# Side-chain preferences of a nanobody against an archaeal putative kinase

This site on a putative kinase from Archaea posed a mixed chemical problem. Its helices and strands presented hydrophobic side chains among lysines and glutamates, so a binder had to cover nonpolar surface while leaving nearby charges solvated or paired.

Target sequence: MNLLVTGTPGVGKTKVAKELSKILGLTWINEKDFALKNKIGSFNEDNELEIPVDQLEKKANSFLKNKKNIIFEGHVFCETKLKVDLVIVLKVSPEELESRLLSRNYSLVKVMDNVFCEGIDYCLKHAKKKFSKKKIIVINSDNDYRITVANCLVEIENKGCLEVKKGKKGLQMVLKPVFK

Starting nanobody (VHH) sequence: QVQLVESGGGSVQAGGSLRLSCAASGQTSSINQVGWFRQAPGKEREGVAALYVSVQYAYYADSVKGRFTVSLDNAKNTVYLQMNSLKPEDTALYYCAAQTKDGGFTISEDDYDYWGQGTQVTVSA

Backbone model:
Amino acid sequence: MNLLVTGTPGVGKTKVAKELSKILGLTWINEKDFALKNKIGSFNEDNELEIPVDQLEKKANSFLKNKKNIIFEGHVFCETKLKVDLVIVLKVSPEELESRLLSRNYSLVKVMDNVFCEGIDYCLKHAKKKFSKKKIIVINSDNDYRITVANCLVEIENKGCLEVKKGKKGLQMVLKPVFK
Amino acid sequence: QVQLVESGGGSVQAGGSLRLSCAASGQTSSINQVGWFRQAPGKEREGVAALYVSVQYAYYADSVKGRFTVSLDNAKNTVYLQMNSLKPEDTALYYCAAQTKDGGFTISEDDYDYWGQGTQVTVSA
Repeated sequence: MNLLVTGTPGVGKTKVAKELSKILGLTWINEKDFALKNKIGSFNEDNELEIPVDQLEKKANSFLKNKKNIIFEGHVFCETKLKVDLVIVLKVSPEELESRLLSRNYSLVKVMDNVFCEGIDYCLKHAKKKFSKKKIIVINSDNDYRITVANCLVEIENKGCLEVKKGKKGLQMVLKPVFK
Repeated sequence: QVQLVESGGGSVQAGGSLRLSCAASGQTSSINQVGWFRQAPGKEREGVAALYVSVQYAYYADSVKGRFTVSLDNAKNTVYLQMNSLKPEDTALYYCAAQTKDGGFTISEDDYDYWGQGTQVTVSA
């Protein structure tokens, strides 16, 4: 079973995806690192990596063939038909996103662009076009990332995609796909 | 180093409730999971419940799900096991344990570094 964590830059994708990967025993793969490793995209005048959606989709889907326990994380992925079993879209109020991006020393233009994208639900709207409704989990991430991770786990469990199994002398939480 | 002290054990009638406490001290920031284990007379020790501390996510063995609840009081560094609708088969010595190493959601005795001394729970018919 494979996951995607997506959303506007600044919503906390990386911290949430890393913690979920640790909890669920998944291999975390960052979108930018994946694109660079596969020679996808080019740097613009602001030294930001511009990742072509079609190339990212093809390479990531080829990578996912015959693989399990992968969690991809990135904002461009919301525009791809990535072959994953669940998609977690993180949302943050535009006001909170503005505060976070300013504290990260983003330029005012970059802050306003990302706040605008979040205010119009850019990532969520694209995810709804690219992924089946039953695969999508929408989580508010205004609070501490630990609360966000807990809410992710609750919603994964509500979709019937978590089970507790008896492993070697103990209990093991594992992902199971219930959408066929 | 982490030290764990259980309390709250005792005797109750079937259908009753008990709350166990696991007070942690020492390098408590290194704790990733707290697990509850139990050992009934003549049986092997088994995992009952666990809490992944950073996100306060709890998970349970099927035999106790819906009856037992794990919670955390960060201010007191204490994990609780609330046991409701107790049955005679819940009679056991209950241990809390701490995992300080990274790992997935497996509650194996081998993955837990530090152990309490145990508290007895007895449920009479």

All structures and outcomes were computed, and none was confirmed by experiment. Numbering ran sequentially along each chain rather than by an antibody scheme.

In the starting model, the binder's CDR2 lay against target helix residues I23, V149 and L153 and reached strand residues L171 and M173, which CDR3 also contacted. Each step mutated the current lead, initially the starting design, and was compared with it.

## CDR2 and CDR3 across the helices and strands

Step 1 introduced S54V/Y59D/G104K. Binder S54 had hydrogen-bonded to target E19, Y59 had packed against target V164, L171 and M173, and G104 had grazed target K22, I23 and G25. All told, the variant was predicted to bind more weakly. No reliable pose emerged. Placing a carboxylate against a hydrophobic patch was a plausible cost, although the three mutations were not separated.

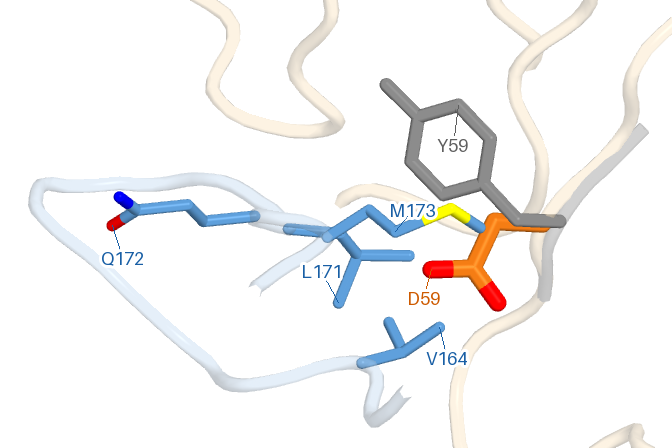
Y59D beside target V164, L171 and M173, with the old side chain gray, the new one orange and target residues blue. These views use one predicted model apiece and draw its polar contacts as dashes; only those that persist from model to model count as bonds in the text.

Step 2 tested G103L/G104F/I107Y. Both binder glycines had lightly touched the target around K22, and the I107 backbone had hydrogen-bonded to that of target L171. Predicted binding held, and the lead was unchanged. L103 and F104 only brushed target K22, Y107 had no steady contact, and T106 left target Q172. Binder Y59 gained packing against Q172 and a hydrogen bond to the L171 backbone, which may have offset the losses.

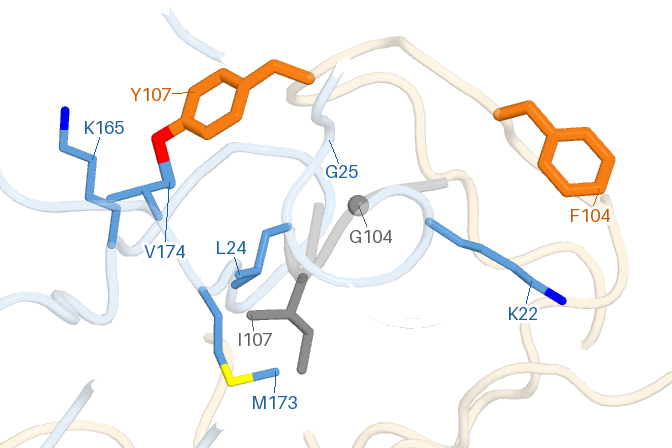
I107Y and G104F with target K22, G25, K165 and M173.

Step 3 made Y52R, replacing a binder ring that had rested on target I23. Computationally, this variant bound unfavorably compared with the current lead. It could not be placed with confidence. A flexible, charged arginine was probably a poor substitute for an aromatic face against isoleucine.

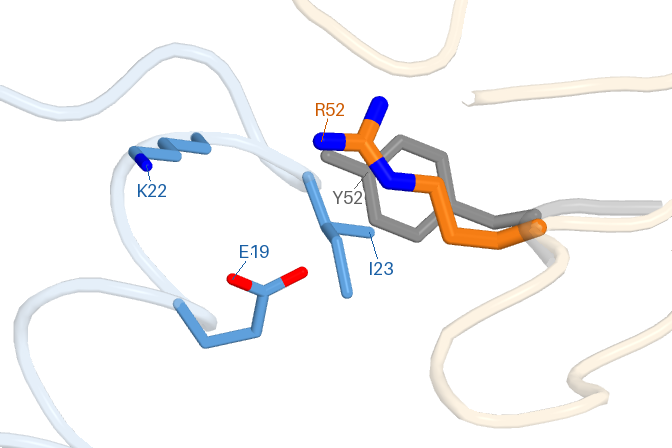
Y52R near target E19, K22 and I23.

Step 4 combined Y52R/I107Y, at binder positions that had contacted target I23 and the L171 backbone, respectively. The modelled association seemed to deteriorate, and the pose was uncertain. Y52R had been unfavorable alone and could have accounted for the result.

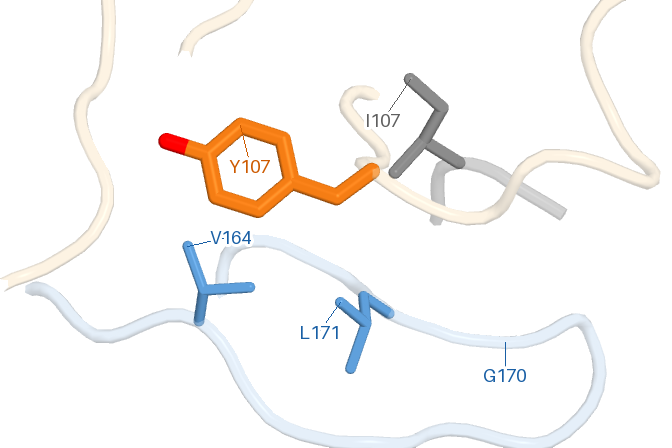
I107Y near target V164, G170 and L171.

Step 5 introduced G104T where the binder had skimmed target K22, I23 and G25. Overall, the variant was predicted to bind no differently and was not retained. T104 made only glancing contact with K22. As with phenylalanine in step 2, the added side chain apparently found little to grip.

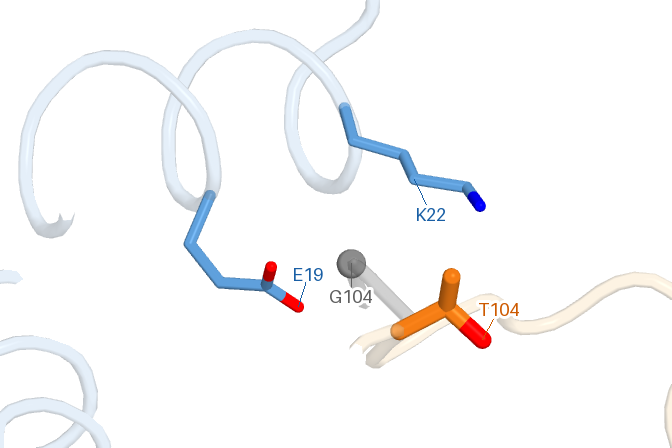
G104T near target E19 and K22.

Step 6 tested V55T at a binder valine that had nestled among target I23, R146 and V149. Predicted binding worsened, with no dependable pose. Threonine is close to valine in shape but exchanges a methyl for a hydroxyl, suggesting that polarity was costly here.

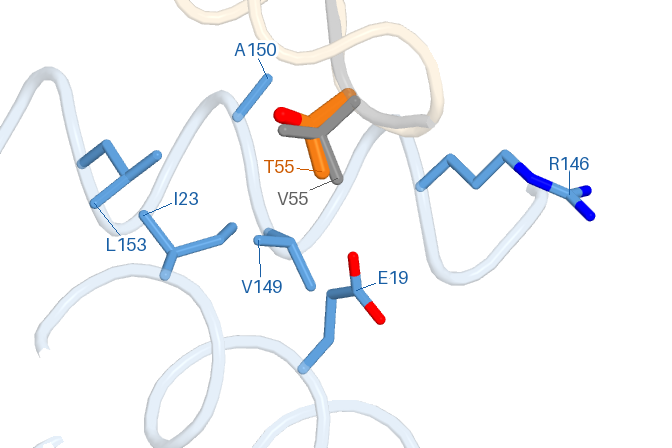
V55T among target I23, R146, V149 and L153.

Step 7 paired Y59D/F105I. Binder Y59 had covered target V164, L171 and M173, while F105 had lain against target I23 and M173. In the computation, the variant bound less favorably than the current lead. Its placement was unresolved. Removing both rings from around M173 probably weakened hydrophobic packing, although neither mutation was tested alone.

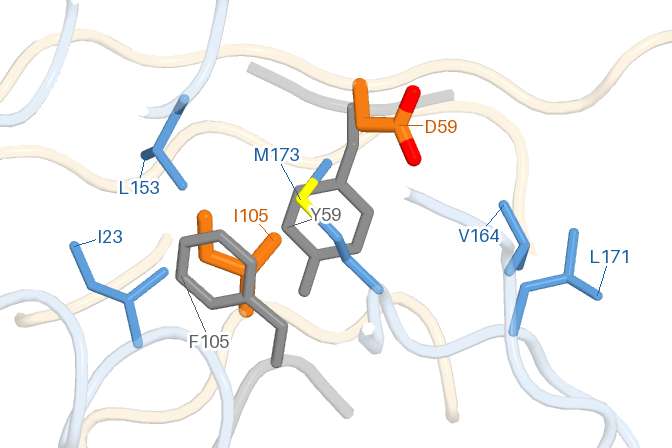
F105I and Y59D with target I23, V164, L171 and M173.

Step 8 made V55W, again at the binder's contact with target I23, R146 and V149. The predicted association appeared to weaken, and no trustworthy complex was obtained. Tryptophan is hydrophobic but much larger than valine, so the space between these helix residues was probably limited.

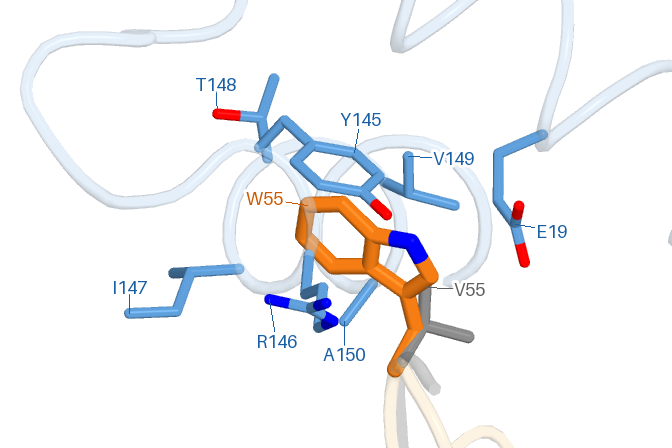
V55W beside target E19, R146, V149 and A150.

Step 9 introduced G103M/T106S. Binder G103 had grazed target K22, and T106 had packed against target Q172. On balance, the variant was expected to bind more weakly. Its contacts could not be assigned, and the modest original contacts did not clearly explain the decline.

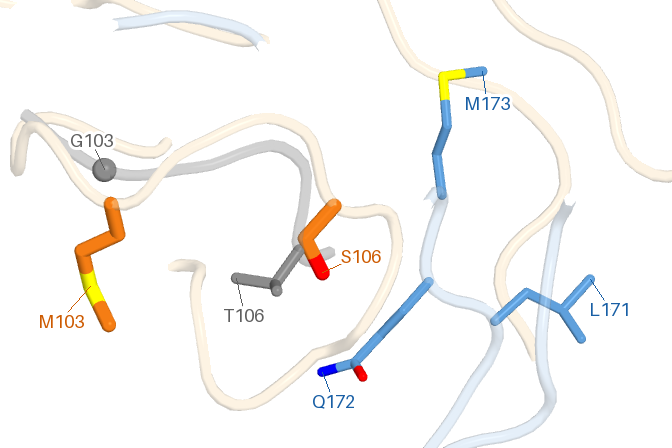
T106S and G103M with target L171, Q172 and M173.

Step 10 tested V55S, changing the binder side chain that met target I23, R146 and V149. Computed binding worsened, and the pose was again doubtful. Serine is both smaller and more polar than valine. Together with V55T and V55W, this suggested a preference for a medium-sized nonpolar residue.

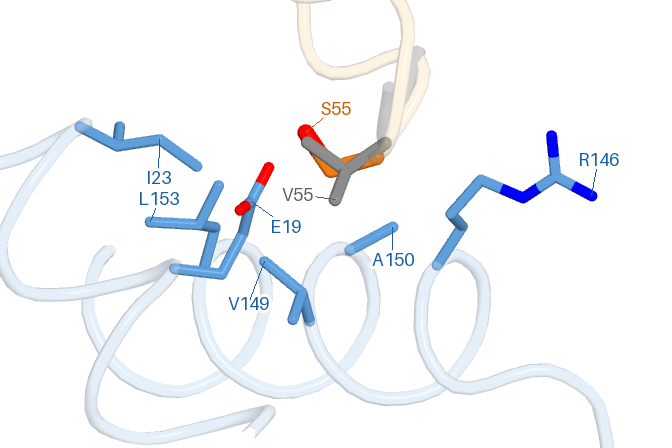
V55S among target I23, R146, V149 and A150.

Step 11 combined Y52T/Y57F. Binder Y52 had covered target I23, while Y57 had packed against target L153 and M173 and hydrogen-bonded to E157. The variant was predicted to bind unfavorably relative to the current lead, and no convincing arrangement was found. Losing either the ring at 52 or the hydroxyl at 57 could have been responsible.

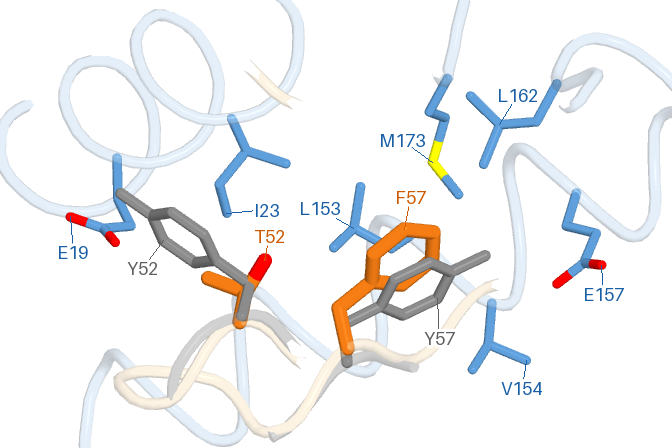
Y57F and Y52T with target I23, L153, E157 and M173.

Step 12 made Y57E/G103A/I107P. Binder Y57 had engaged target L153, E157 and M173, G103 had brushed target K22, and I107 had bonded to the target L171 backbone. The modelled association seemed to deteriorate, leaving no reliable pose. Glutamate may have been repelled by target E157, and proline, which lacks an amide hydrogen, may have disrupted the backbone pairing.

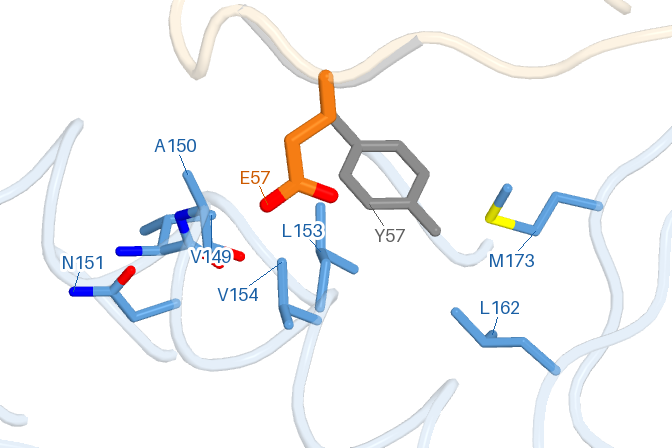
Y57E near target L153, V154, L162 and M173.

## CDR3 and the target segment from K169 to M173

Step 13 introduced T106R, still on the starting design, where binder T106 had leaned on target Q172. All told, the variant was predicted to bind more strongly, and it became the current lead. R106 had no persistent target contact, so its own interactions did not explain the gain. An indirect effect on CDR3 was possible, since binder F105 now lay against target K22 rather than I23 and M173.

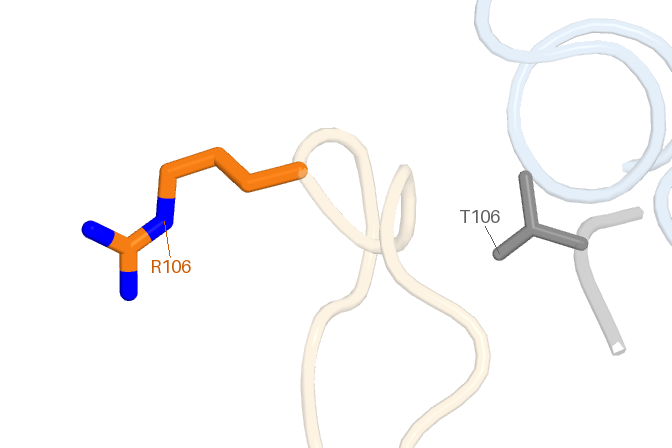
The T106R mutation in the binder.

Step 14 added F105P/E109P. Binder F105 had rested against target K22, and E109 had formed a salt bridge with target K169. Predicted binding improved, and both prolines were carried forward with R106. P105 had no steady contact, P109 packed against target Q172, and binder Y112 reached target G170. Proline restricts backbone motion, so one or both may have favored a loop shape worth more than the lost contacts.

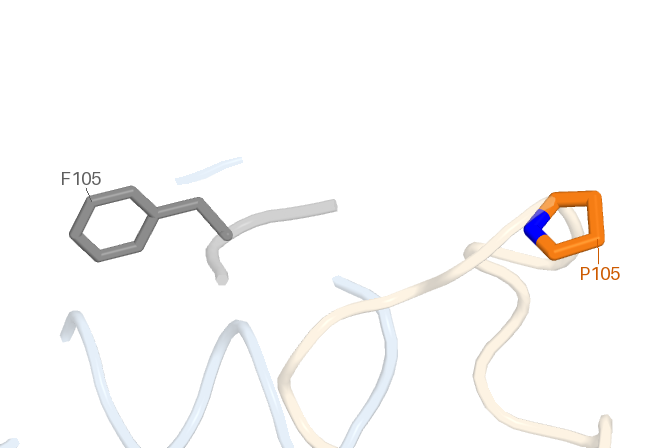
The F105P mutation in the binder.

Step 15 tested V53P/P105L/R106T, at three binder positions that had lacked steady target contacts. Computationally, the variant bound unfavorably compared with the current lead and was set aside. The pose shifted: L105 packed against target I23, L24 and M173, and binder L105 and I107 formed backbone hydrogen bonds with target M173 and L171, respectively. P53 remained unengaged, and T106 only skimmed target L171 and Q172.

Elsewhere, binder F37 left target G170, binder E46 lost its salt bridge to target K166, and binder S54 lost its hydrogen bond to target E19. These losses may have outweighed the local gains.

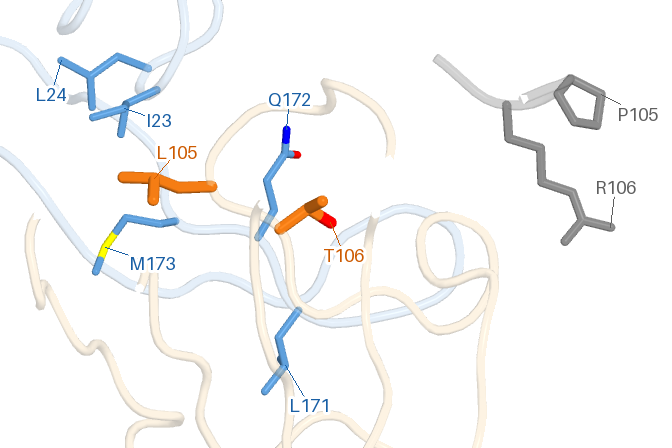
P105L and R106T with target I23, L24, L171, Q172 and M173.

## The three CDRs around target E19, V149 and Q172

Step 16 introduced N32Y/V55I/G103S. Binder N32, in CDR1, and G103 had made no steady contact, while V55 had sat against target I23, R146 and V149. The predicted association seemed to improve, and this variant became the current lead.

In a shifted pose, Y32 hydrogen-bonded to target E19 and lay against K22, I55 contacted target R146 and V149, and S103 remained unengaged. Binder I107 gained packing on target Q172, and P109 moved from Q172 to K169, while binder S54 and Y112 lost target E19 and G170, respectively. Tyrosine plausibly suited the charged helix surface, offering a hydroxyl to glutamate and a ring to lysine's aliphatic chain. Isoleucine kept position 55 nonpolar with little added bulk. No single mutation could be credited.

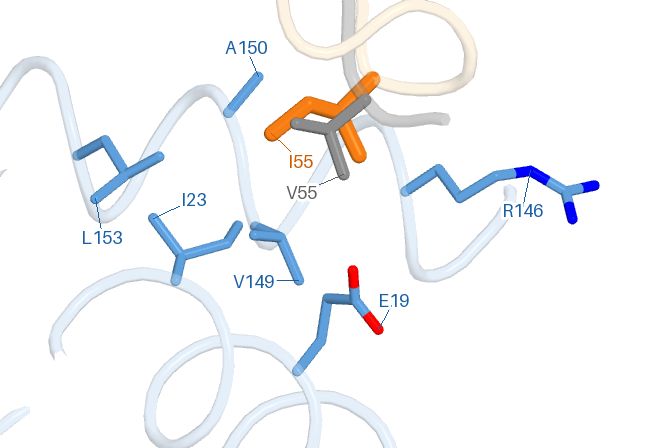
V55I among target I23, R146, V149 and L153.

Step 17 made I107H. Binder I107 had packed against target Q172 and shared a backbone hydrogen bond with target G170. Overall, the variant was predicted to bind more weakly, and the lead was kept. H107 held neither contact. Tyrosine had also disengaged here in step 2, where gains elsewhere may have compensated, so aromatic rings may have fitted poorly with this backbone pairing.

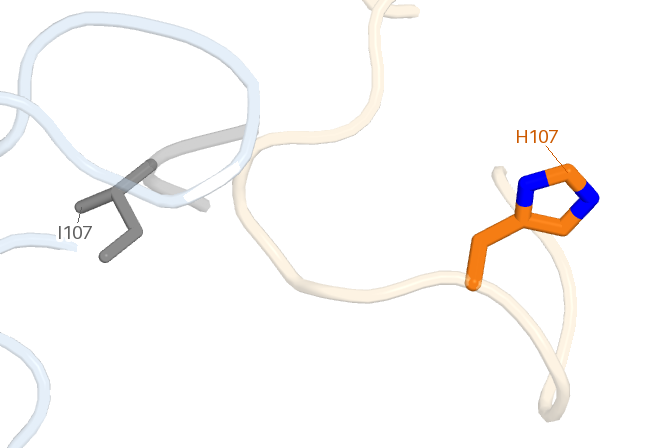
The I107H mutation in the binder.

## The assembled interface

The best design came from step 16 and carried N32Y/V55I/G103S/F105P/T106R/E109P. It was predicted to bind far better than the starting design, with moderate confidence in the modelled interface.

Final sequence: QVQLVESGGGSVQAGGSLRLSCAASGQTSSIYQVGWFRQAPGKEREGVAALYVSIQYAYYADSVKGRFTVSLDNAKNTVYLQMNSLKPEDTALYYCAAQTKDSGPRISPDDYDYWGQGTQVTVSA

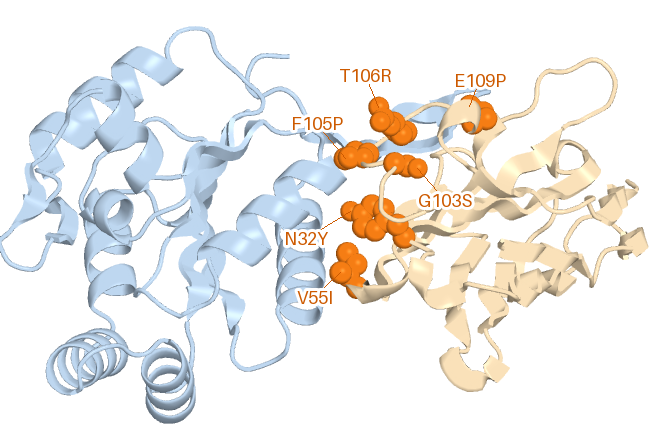
The whole final complex, with the target pale blue, the binder pale orange and side chains that differ from the start as orange spheres.

The predictions favored an interface built on three CDR2 tyrosines around target M173. Binder Y52 also covered target I23. Y57 packed against target A150, L153 and V154 and hydrogen-bonded to E157, which formed a salt bridge with binder K65. Y59 covered target V164, L171 and Q172 and bonded to the L171 backbone. Beside these rings, binder position 55 suited valine or isoleucine against target R146 and V149, and a tyrosine at 32 could engage target E19 and K22.

In CDR3, the predictions favored arginine at 106 and the proline pair at 105 and 109, possibly for their effect on loop shape. In the final model, binder P105 met target K22, P109 met target K168 and K169, and binder I107 and S108 paired with the backbones of target G170 and K169. Added bulk at binder 104 brought no evident benefit.

The predictions disfavored polar or very large residues at binder position 55, arginine at 52 and histidine at 107. Every variant that replaced a tyrosine at 52, 57 or 59 was also predicted to bind more weakly, including those with an acid at 57 or 59, although those two positions were changed only alongside others.